The surface this nanobody covers, on a HEAT repeat domain-containing protein from Sphingobacteriales, is mostly helical. It mixes acidic and polar side chains with aromatic rings, and has a loop at one edge.

Target sequence: MLSQQLLAKLISSTIGKAKVLELTSTITEQQFPLCDLIDLTFHPDKKIAFRASWILENVLMQNANAYVTDLPYLLHRFPEVNHASSQRHYANILTRLTSSKGHPDIKAALANINMEPVVEKLFDWMIDPKVLVAVKCSAAEALMHLSQRYDWITEELRNQLEFLMRNGTAALQARGKMILKKIQTKS

Starting nanobody: QVQLVESGGGLVQAGGSLRLSCAASGSLSDFSQIGWYRQAPGKQRDFLAVIYSNGYENYADSVKGRFTISRDNAKNTAYLQMNSLKVEDTAVYYCAAKSRFGGTFDYWGQGTQVTVSS

Folding the sequences together gives this model.
Amino acid sequence: MLSQQLLAKLISSTIGKAKVLELTSTITEQQFPLCDLIDLTFHPDKKIAFRASWILENVLMQNANAYVTDLPYLLHRFPEVNHASSQRHYANILTRLTSSKGHPDIKAALANINMEPVVEKLFDWMIDPKVLVAVKCSAAEALMHLSQRYDWITEELRNQLEFLMRNGTAALQARGKMILKKIQTKS
Amino acid sequence: QVQLVESGGGLVQAGGSLRLSCAASGSLSDFSQIGWYRQAPGKQRDFLAVIYSNGYENYADSVKGRFTISRDNAKNTAYLQMNSLKVEDTAVYYCAAKSRFGGTFDYWGQGTQVTVSS
Repeated sequence: MLSQQLLAKLISSTIGKAKVLELTSTITEQQFPLCDLIDLTFHPDKKIAFRASWILENVLMQNANAYVTDLPYLLHRFPEVNHASSQRHYANILTRLTSSKGHPDIKAALANINMEPVVEKLFDWMIDPKVLVAVKCSAAEALMHLSQRYDWITEELRNQLEFLMRNGTAALQARGKMILKKIQTKS
Repeated sequence: QVQLVESGGGLVQAGGSLRLSCAASGSLSDFSQIGWYRQAPGKQRDFLAVIYSNGYENYADSVKGRFTISRDNAKNTAYLQMNSLKVEDTAVYYCAAKSRFGGTFDYWGQGTQVTVSS
């Protein structure tokens, strides 16, 4: 039986993608408490925190619906994410969870959670020059999804994307243009 | 296999307090989440509170500040302390638990009636 302590030990040394997928399967099959995995993503050892975040993304990408009742805790801890490697995984998680193509049970659960602290943190990542561009892109996409619920996001997101695109890479400009188009066509 | 039994319901005047208990036939440490729900006549079941195995508590806005969830793993019992009760709190109250091996709330008590009189 996997425990939080054993999981921390298993990911304290270097692991690759094959091991991440193996641990993801074990967590899912044994229904390891997601709150304990979330807590490991804030472990003081940055390598453990990073690897736990990587596993958390894989668990939720495979079957977020199994963890609907864990969403309040996940979103409660999201504003505390500051480590660069963890930021990437959490941004990808938010983009997936907020997607219009998501499971109806996820959409219903999110609608009952005040996500304004999450919105604020996503914008903090977009404006922080130390945050990686890939994280800013995923944050912008999550913010686009959340603009359906929080009207004020649209104008601020447009302003931030236009600023980033002025000196951004061709990939950033292409992704930013697609997001700008989508938020402009909403009534 | 695992049974949950609520107790502590009854009649109380508005402004009063009640403490509900949820006794588990198994170990509470086997549950990742323990929660309280209620259902008034003709209405859908409403979420009230949940406590996670790591101690995090989450409350519905309608009861935040008035209700407190807790658990005592040594006694295999969870509690809902309800203060400043209102007539609108009249309902059947249910304890529910999510197994570490289940995806949703797997276990439900049969409920206890709480009636708040003006």

Numbering runs sequentially along each chain, not by an antibody scheme. All structures and binding outcomes here are computed predictions, not measurements.

At the start, the binder's CDR2 lays Y52, N54 and Y56 across target C35, D39, Y73 and H76. Binder Q33 in CDR1 and K98 in CDR3 engage target T69 and D70, while binder R100 and F101 meet the target loop at P33 and Q31. Every mutation is in the binder, and each variant is built on and compared with the current lead, initially this design.

## Variant 1: positions 33 and 56

What does Q33→N/Y56→F do?

Result: It is predicted to impair binding severely. The shorter N33 keeps a hydrogen bond to target T69 but loses that residue's backbone and D70, and binder K98 also lets go of T69. F56 still rests against target Y73 and H76. The thinner polar network is a plausible cause, though the missing tyrosine hydroxyl may matter too.

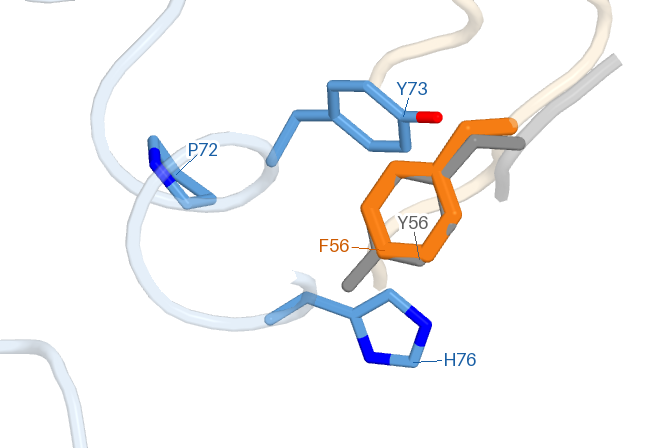
Y56→F beside target P72, Y73 and H76, with the old side chain gray, the new one orange and target residues blue. These views use one predicted model apiece and draw its polar contacts as dashes; the description keeps to bonds found in a majority of the models.

## Variant 2: positions 101 and 105

How does CDR3 take F101→M/F105→V?

Result: The pair is predicted to be neutral, so the lead stays. Position 101 trades a backbone hydrogen bond to target Q31 for packing against target M1. V105 gives up a contact with target T69 that was already faint.

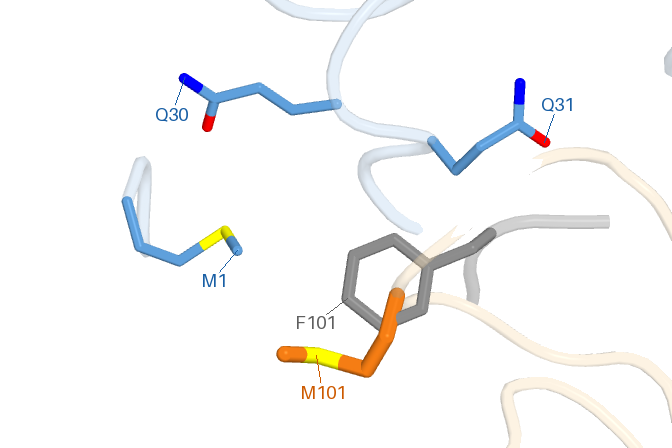
F101→M with target M1, Q30 and Q31.

## Variant 3: positions 53 and 101

What comes of adding opposite charges with S53→D/F101→R?

Result: Predicted binding is essentially unchanged, and neither mutation is kept. R101 lies against target M1 and Q31 and hydrogen-bonds to the backbone of L2 and Q30, while binder R100 gains a salt bridge to target D36. But D53 makes no lasting contact, and binder N54 loses target C35 and D39. Gains and losses may cancel.

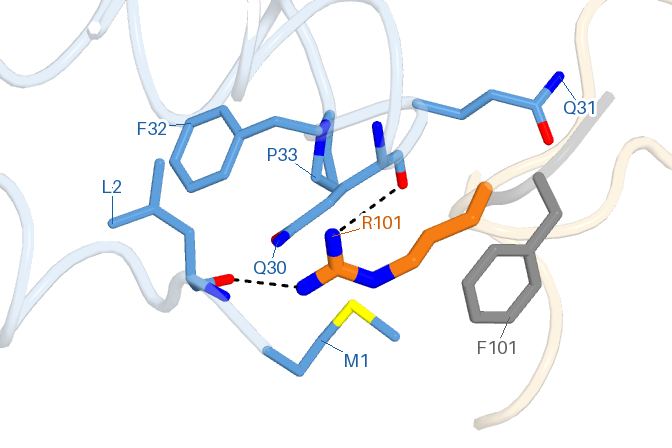
F101→R with target M1, L2, Q30 and Q31.

## Variant 4: positions 52 and 103

What happens with the larger side chains of Y52→W/G103→F?

Result: The predicted effect is strongly negative, and the binder can no longer be placed reliably. Y52 had nestled among target C35, D70 and Y73, hydrogen-bonding to the T69 backbone, while G103 just brushed target A66. Either replacement could crowd the interface.

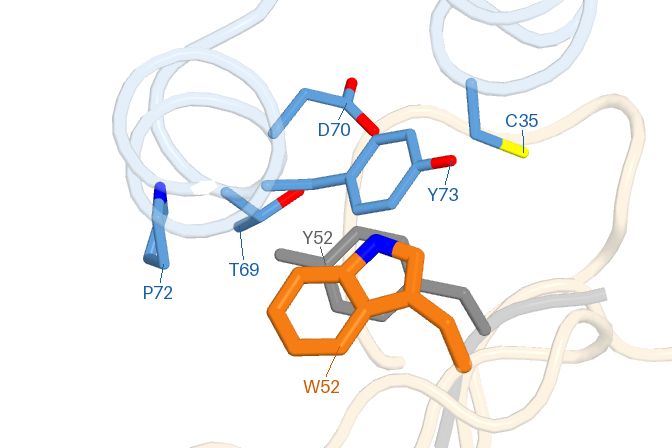
Y52→W with target C35, T69, D70 and Y73.

## Variant 5: positions 53 and 105

What about S53→Q in CDR2 together with F105→L in CDR3?

Result: This is predicted to be highly deleterious, with no dependable binding geometry. S53 only grazed target P33, C35 and D36, and F105 only grazed T69, so the contacts do not explain so large a loss.

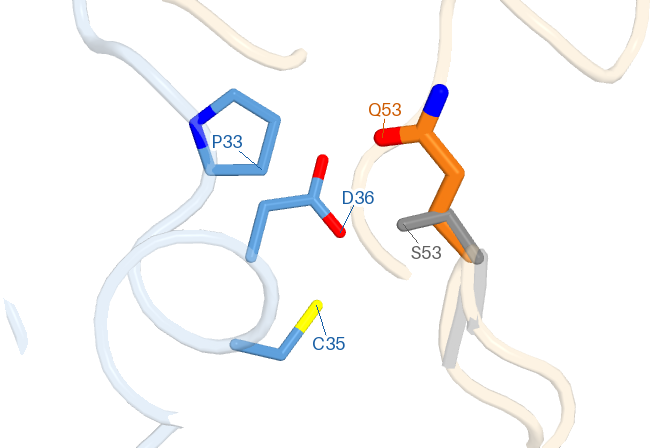
S53→Q near target P33, C35 and D36, with the variant laid onto the earlier design's pose.

## Variant 6: positions 56 and 101

How does Y56→Q/F101→H fare?

Result: Predicted binding falls sharply. The binder shifts position, and neither new residue holds a steady contact. The ring that covered target Y73 and H76 is gone, as are hydrogen bonds from binder Q33 and K98 to target T69. A flexible amide may be a poor substitute for that flat surface, although H101 could contribute.

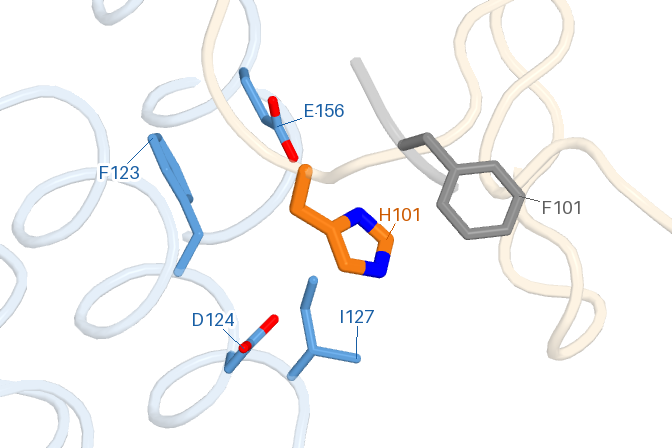
F101→H with target F123, D124, I127 and E156, the old binder laid onto the new pose.

## Variant 7: positions 58 and 101

What is the effect of two tyrosines, N58→Y/F101→Y?

Result: The pair is predicted to improve binding and becomes the current lead. Where N58 hardly reached target P72, Y58 sits against it and hydrogen-bonds to the backbone of target N112. Y101 moves from target Q31 to T28 and A66. Aromatic rings pair well with proline, and the added packing at both sites seems to outweigh binder Q33 losing its bond to the target T69 backbone.

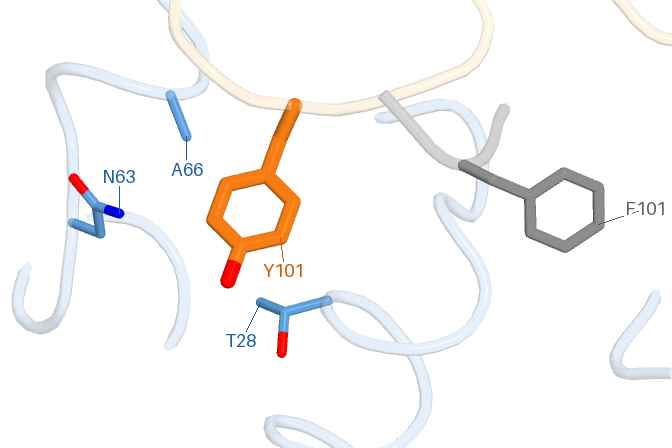
F101→Y with target T28, N63 and A66, the old binder laid onto the new pose.

## Variant 8: positions 99 and 102

What does moving a glycine within CDR3, through S99→G/G102→S, do?

Result: The predicted effect is positive, and both mutations join the lead. Contacts offer little explanation: position 99 still skims target Q31, and S102 skims Q31 and A66. Glycine allows backbone angles that other residues disfavor, so relocating it may help the loop settle.

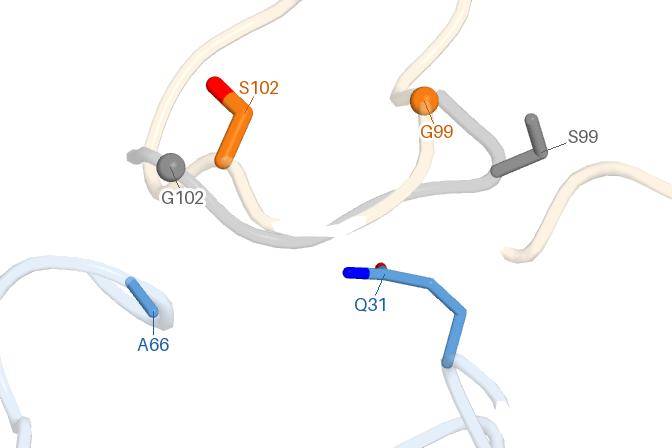
S99→G/G102→S near target Q31 and A66.

## Variant 9: positions 53 and 99

How does S53→H/G99→S compare with the lead?

Result: It is predicted to impair binding and is dropped. H53 actually adds contact, leaning on target P33 and hydrogen-bonding to D36, while S99 stays at the fringe of target Q31. The cost could lie in the shape of CDR3 without its glycine at 99.

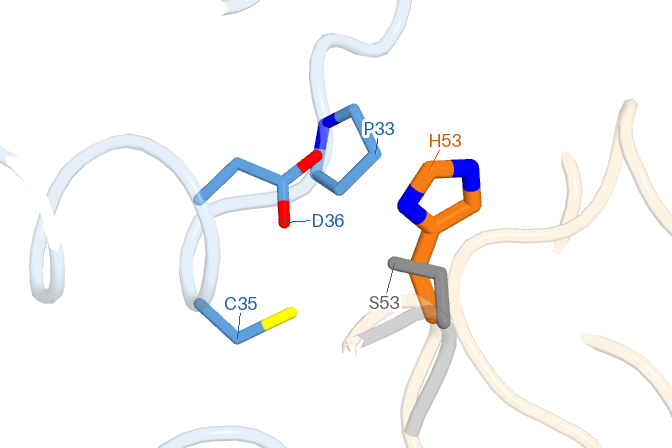
S53→H with target P33, C35 and D36.

## Variant 10: positions 54 and 102

What follows from N54→H/S102→R?

Result: The predicted effect is negative and large. H54 keeps target C35 and the hydrogen bond to Y73, but loses asparagine's bond to D39. R102 brings bulk and charge yet only glances off target Q31. Either change could be responsible.

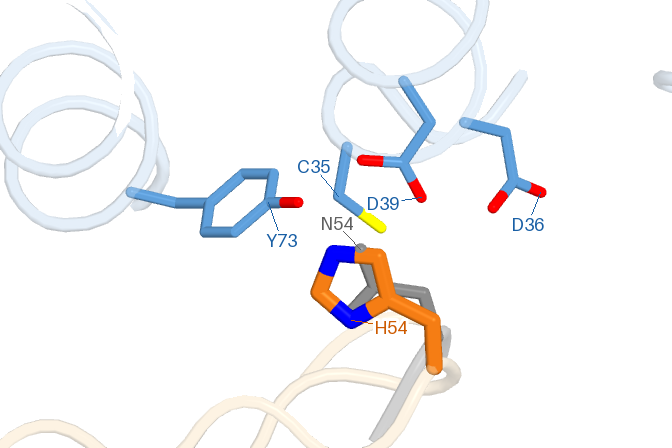
N54→H with target C35, D36, D39 and Y73.

## Variant 11: positions 53 and 100

What if the histidine comes with a different partner, as S53→H/R100→G?

Result: This combination is predicted to be neutral, leaving the lead in place. H53 again meets target P33 and D36, while G100 gives up the arginine's packing against target Q31. Histidine can evidently be accommodated, which casts suspicion on G99→S in variant 9 without proving it.

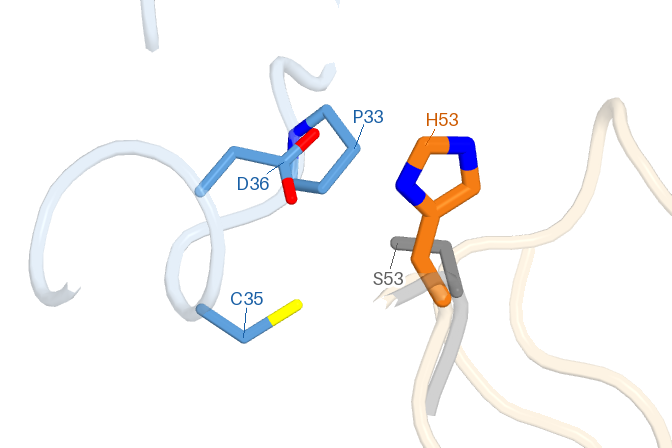
S53→H beside target P33, C35 and D36.

## Variant 12: positions 56 and 99

Where does Y56→T/G99→R take the design?

Result: It is predicted to be strongly deleterious. T56 reaches target Y73 but not H76, and R99 finds no stable partner. Binder Y52 gains a hydrogen bond to the target Y73 backbone, but binder N54 slips off target C35. Both reduced coverage and a less flexible CDR3 are plausible costs.

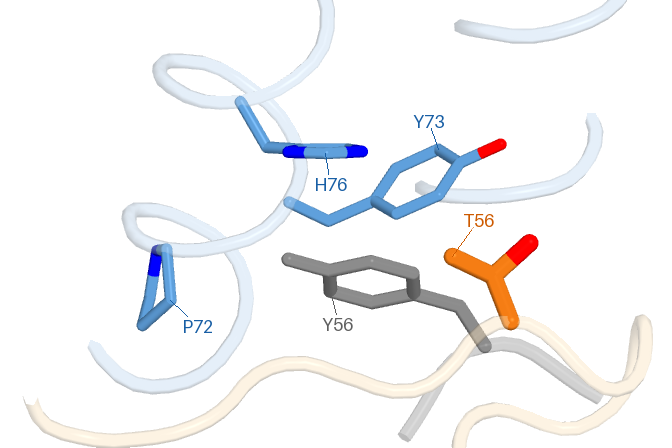
Y56→T with target P72, Y73 and H76.

## Variant 13: positions 58 and 105

What does Y58→R/F105→Y do?

Result: Binding is predicted to suffer greatly, and no convincing complex forms. In the lead, Y58 covers target P72 and F105 now rests on target T69. Arginine may cover the proline poorly, or the added hydroxyl at 105 may not fit.

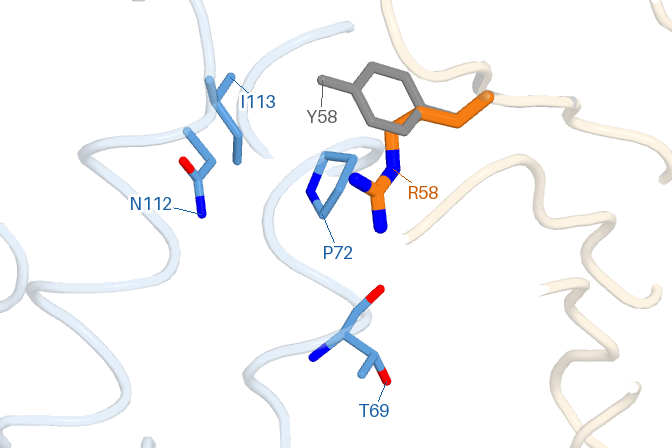
Y58→R with target T69, P72, N112 and I113, the variant laid onto the earlier design's pose.

## Variant 14: positions 58 and 99

And when the same arginine appears in Y58→R/G99→N?

Result: The predicted effect is again strongly negative, with the binder's placement uncertain. Losing the ring over target P72 is common to both variants, which points toward position 58. However, this one also removes the glycine near target Q31.

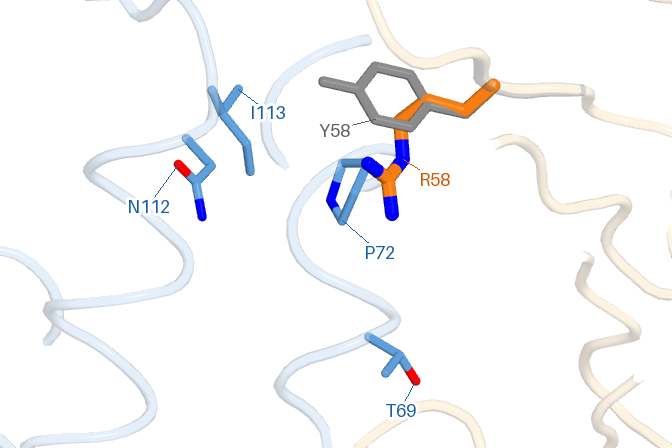
Y58→R near target P72, N112 and I113, with the variant laid onto the earlier design's pose.

## Variant 15: positions 56 and 100

How does the interface respond to Y56→D/R100→Q?

Result: The pair is predicted to impair binding drastically, leaving no trustworthy pose. Aspartate puts a short, charged group where a ring lay against target Y73 and H76. R100 had leaned on target Q31, but its removal was tolerated in variant 11, so D56 is the likelier cause.

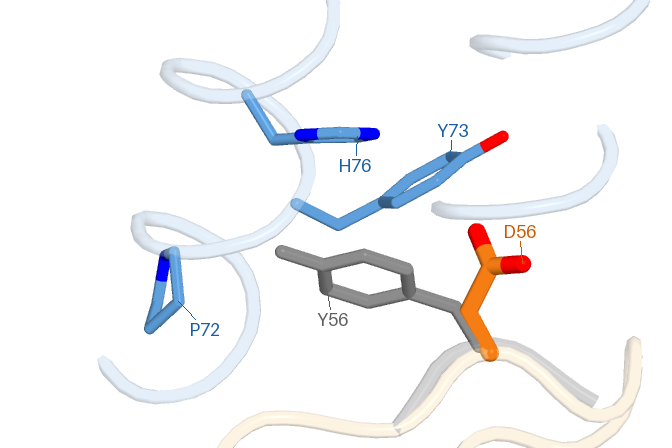
Y56→D with target P72, Y73 and H76, the variant laid onto the earlier design's pose.

## Variant 16: positions 32 and 56

What is the outcome of S32→T in CDR1 with Y56→S in CDR2?

Result: A large loss of binding is predicted. T32 has less contact with target P33 than the serine did. Like threonine before it, S56 keeps target Y73 but loses H76, suggesting that small side chains cannot span this patch.

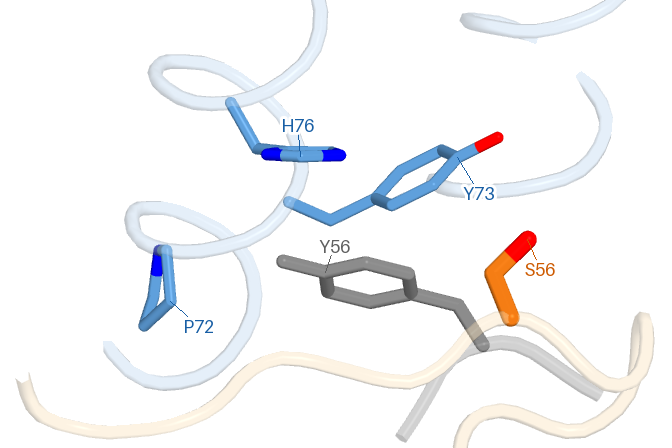
Y56→S with target P72, Y73 and H76.

## Variant 17: positions 58 and 98

What happens with Y58→N/K98→R?

Result: This is predicted to be very deleterious, and the binder has no reliable placement. Restoring N58 removes the ring that covered target P72. In the lead, K98 bonds to the target A66 backbone and forms a salt bridge with D70; arginine keeps the charge but may be too broad for that spot.

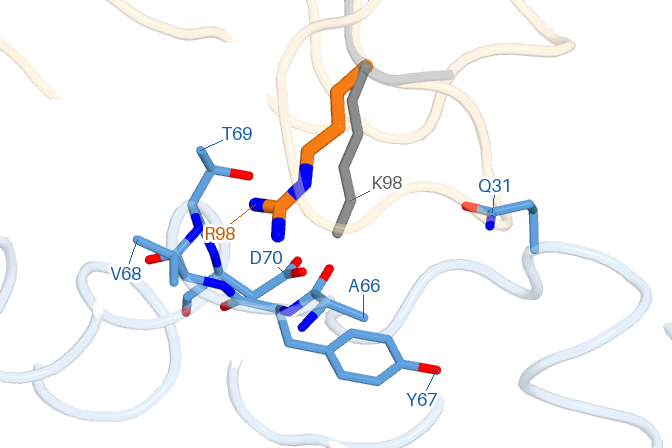
K98→R with target A66, T69 and D70, the variant laid onto the earlier design's pose.

## Variant 18: positions 100 and 101

How does R100→G/Y101→M change things?

Result: It is predicted to be beneficial, and both mutations are kept. In the lead, Y101 had come to touch target Q31 only lightly, whereas M101 tucks against T28, Q31, A66 and Y67. Binder G103 gains backbone hydrogen bonds to target V68 and T69. These gains seem to outweigh G100's weaker contact with Q31 and the loss of binder K98's salt bridge to target D70. Each new residue appeared earlier in a neutral pair, so the benefit may depend on the remodelled loop as a whole.

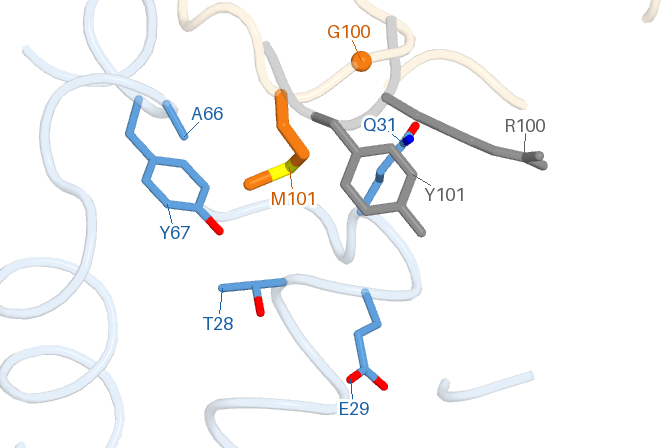
R100→G/Y101→M with target T28, Q31, A66 and Y67.

## What this target wants

Variant 18 is the best design overall, with a confidently modelled interface and far better predicted binding than the start. It carries N58→Y/S99→G/R100→G/F101→M/G102→S.

Final nanobody: QVQLVESGGGLVQAGGSLRLSCAASGSLSDFSQIGWYRQAPGKQRDFLAVIYSNGYEYYADSVKGRFTISRDNAKNTAYLQMNSLKVEDTAVYYCAAKGGMSGTFDYWGQGTQVTVSS

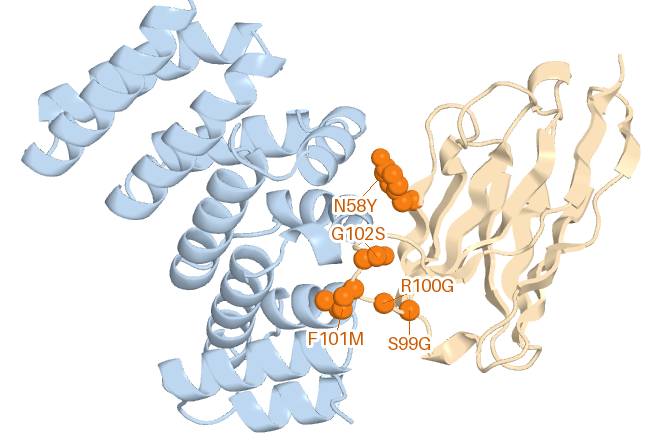
The final complex, with the target pale blue, the binder pale orange and side chains that differ from the start as orange spheres.

The predictions favor an aromatic CDR2: binder Y52 against target C35 and Y73, Y56 across target Y73 and H76, and Y58 over target P72. They also favor polar side chains of the right reach, with binder Q33 bonding to target T69 and D70, N54 to target D39 and Y73, and K98 to the target A66 backbone.

In CDR3, they favor glycines at 99 and 100, a serine at 102 and a flexible, hydrophobic methionine at 101 among target T28, Q31, A66 and Y67. Binder G103 brings its backbone up to target V68 and T69, with binder F105 resting on T69.

Since mutations always came in pairs, individual preferences remain inferences. Still, the predictions argue against replacing any CDR2 tyrosine, shortening Q33, giving G99 a side chain, or adding bulk at 54, 98, 102 or 103.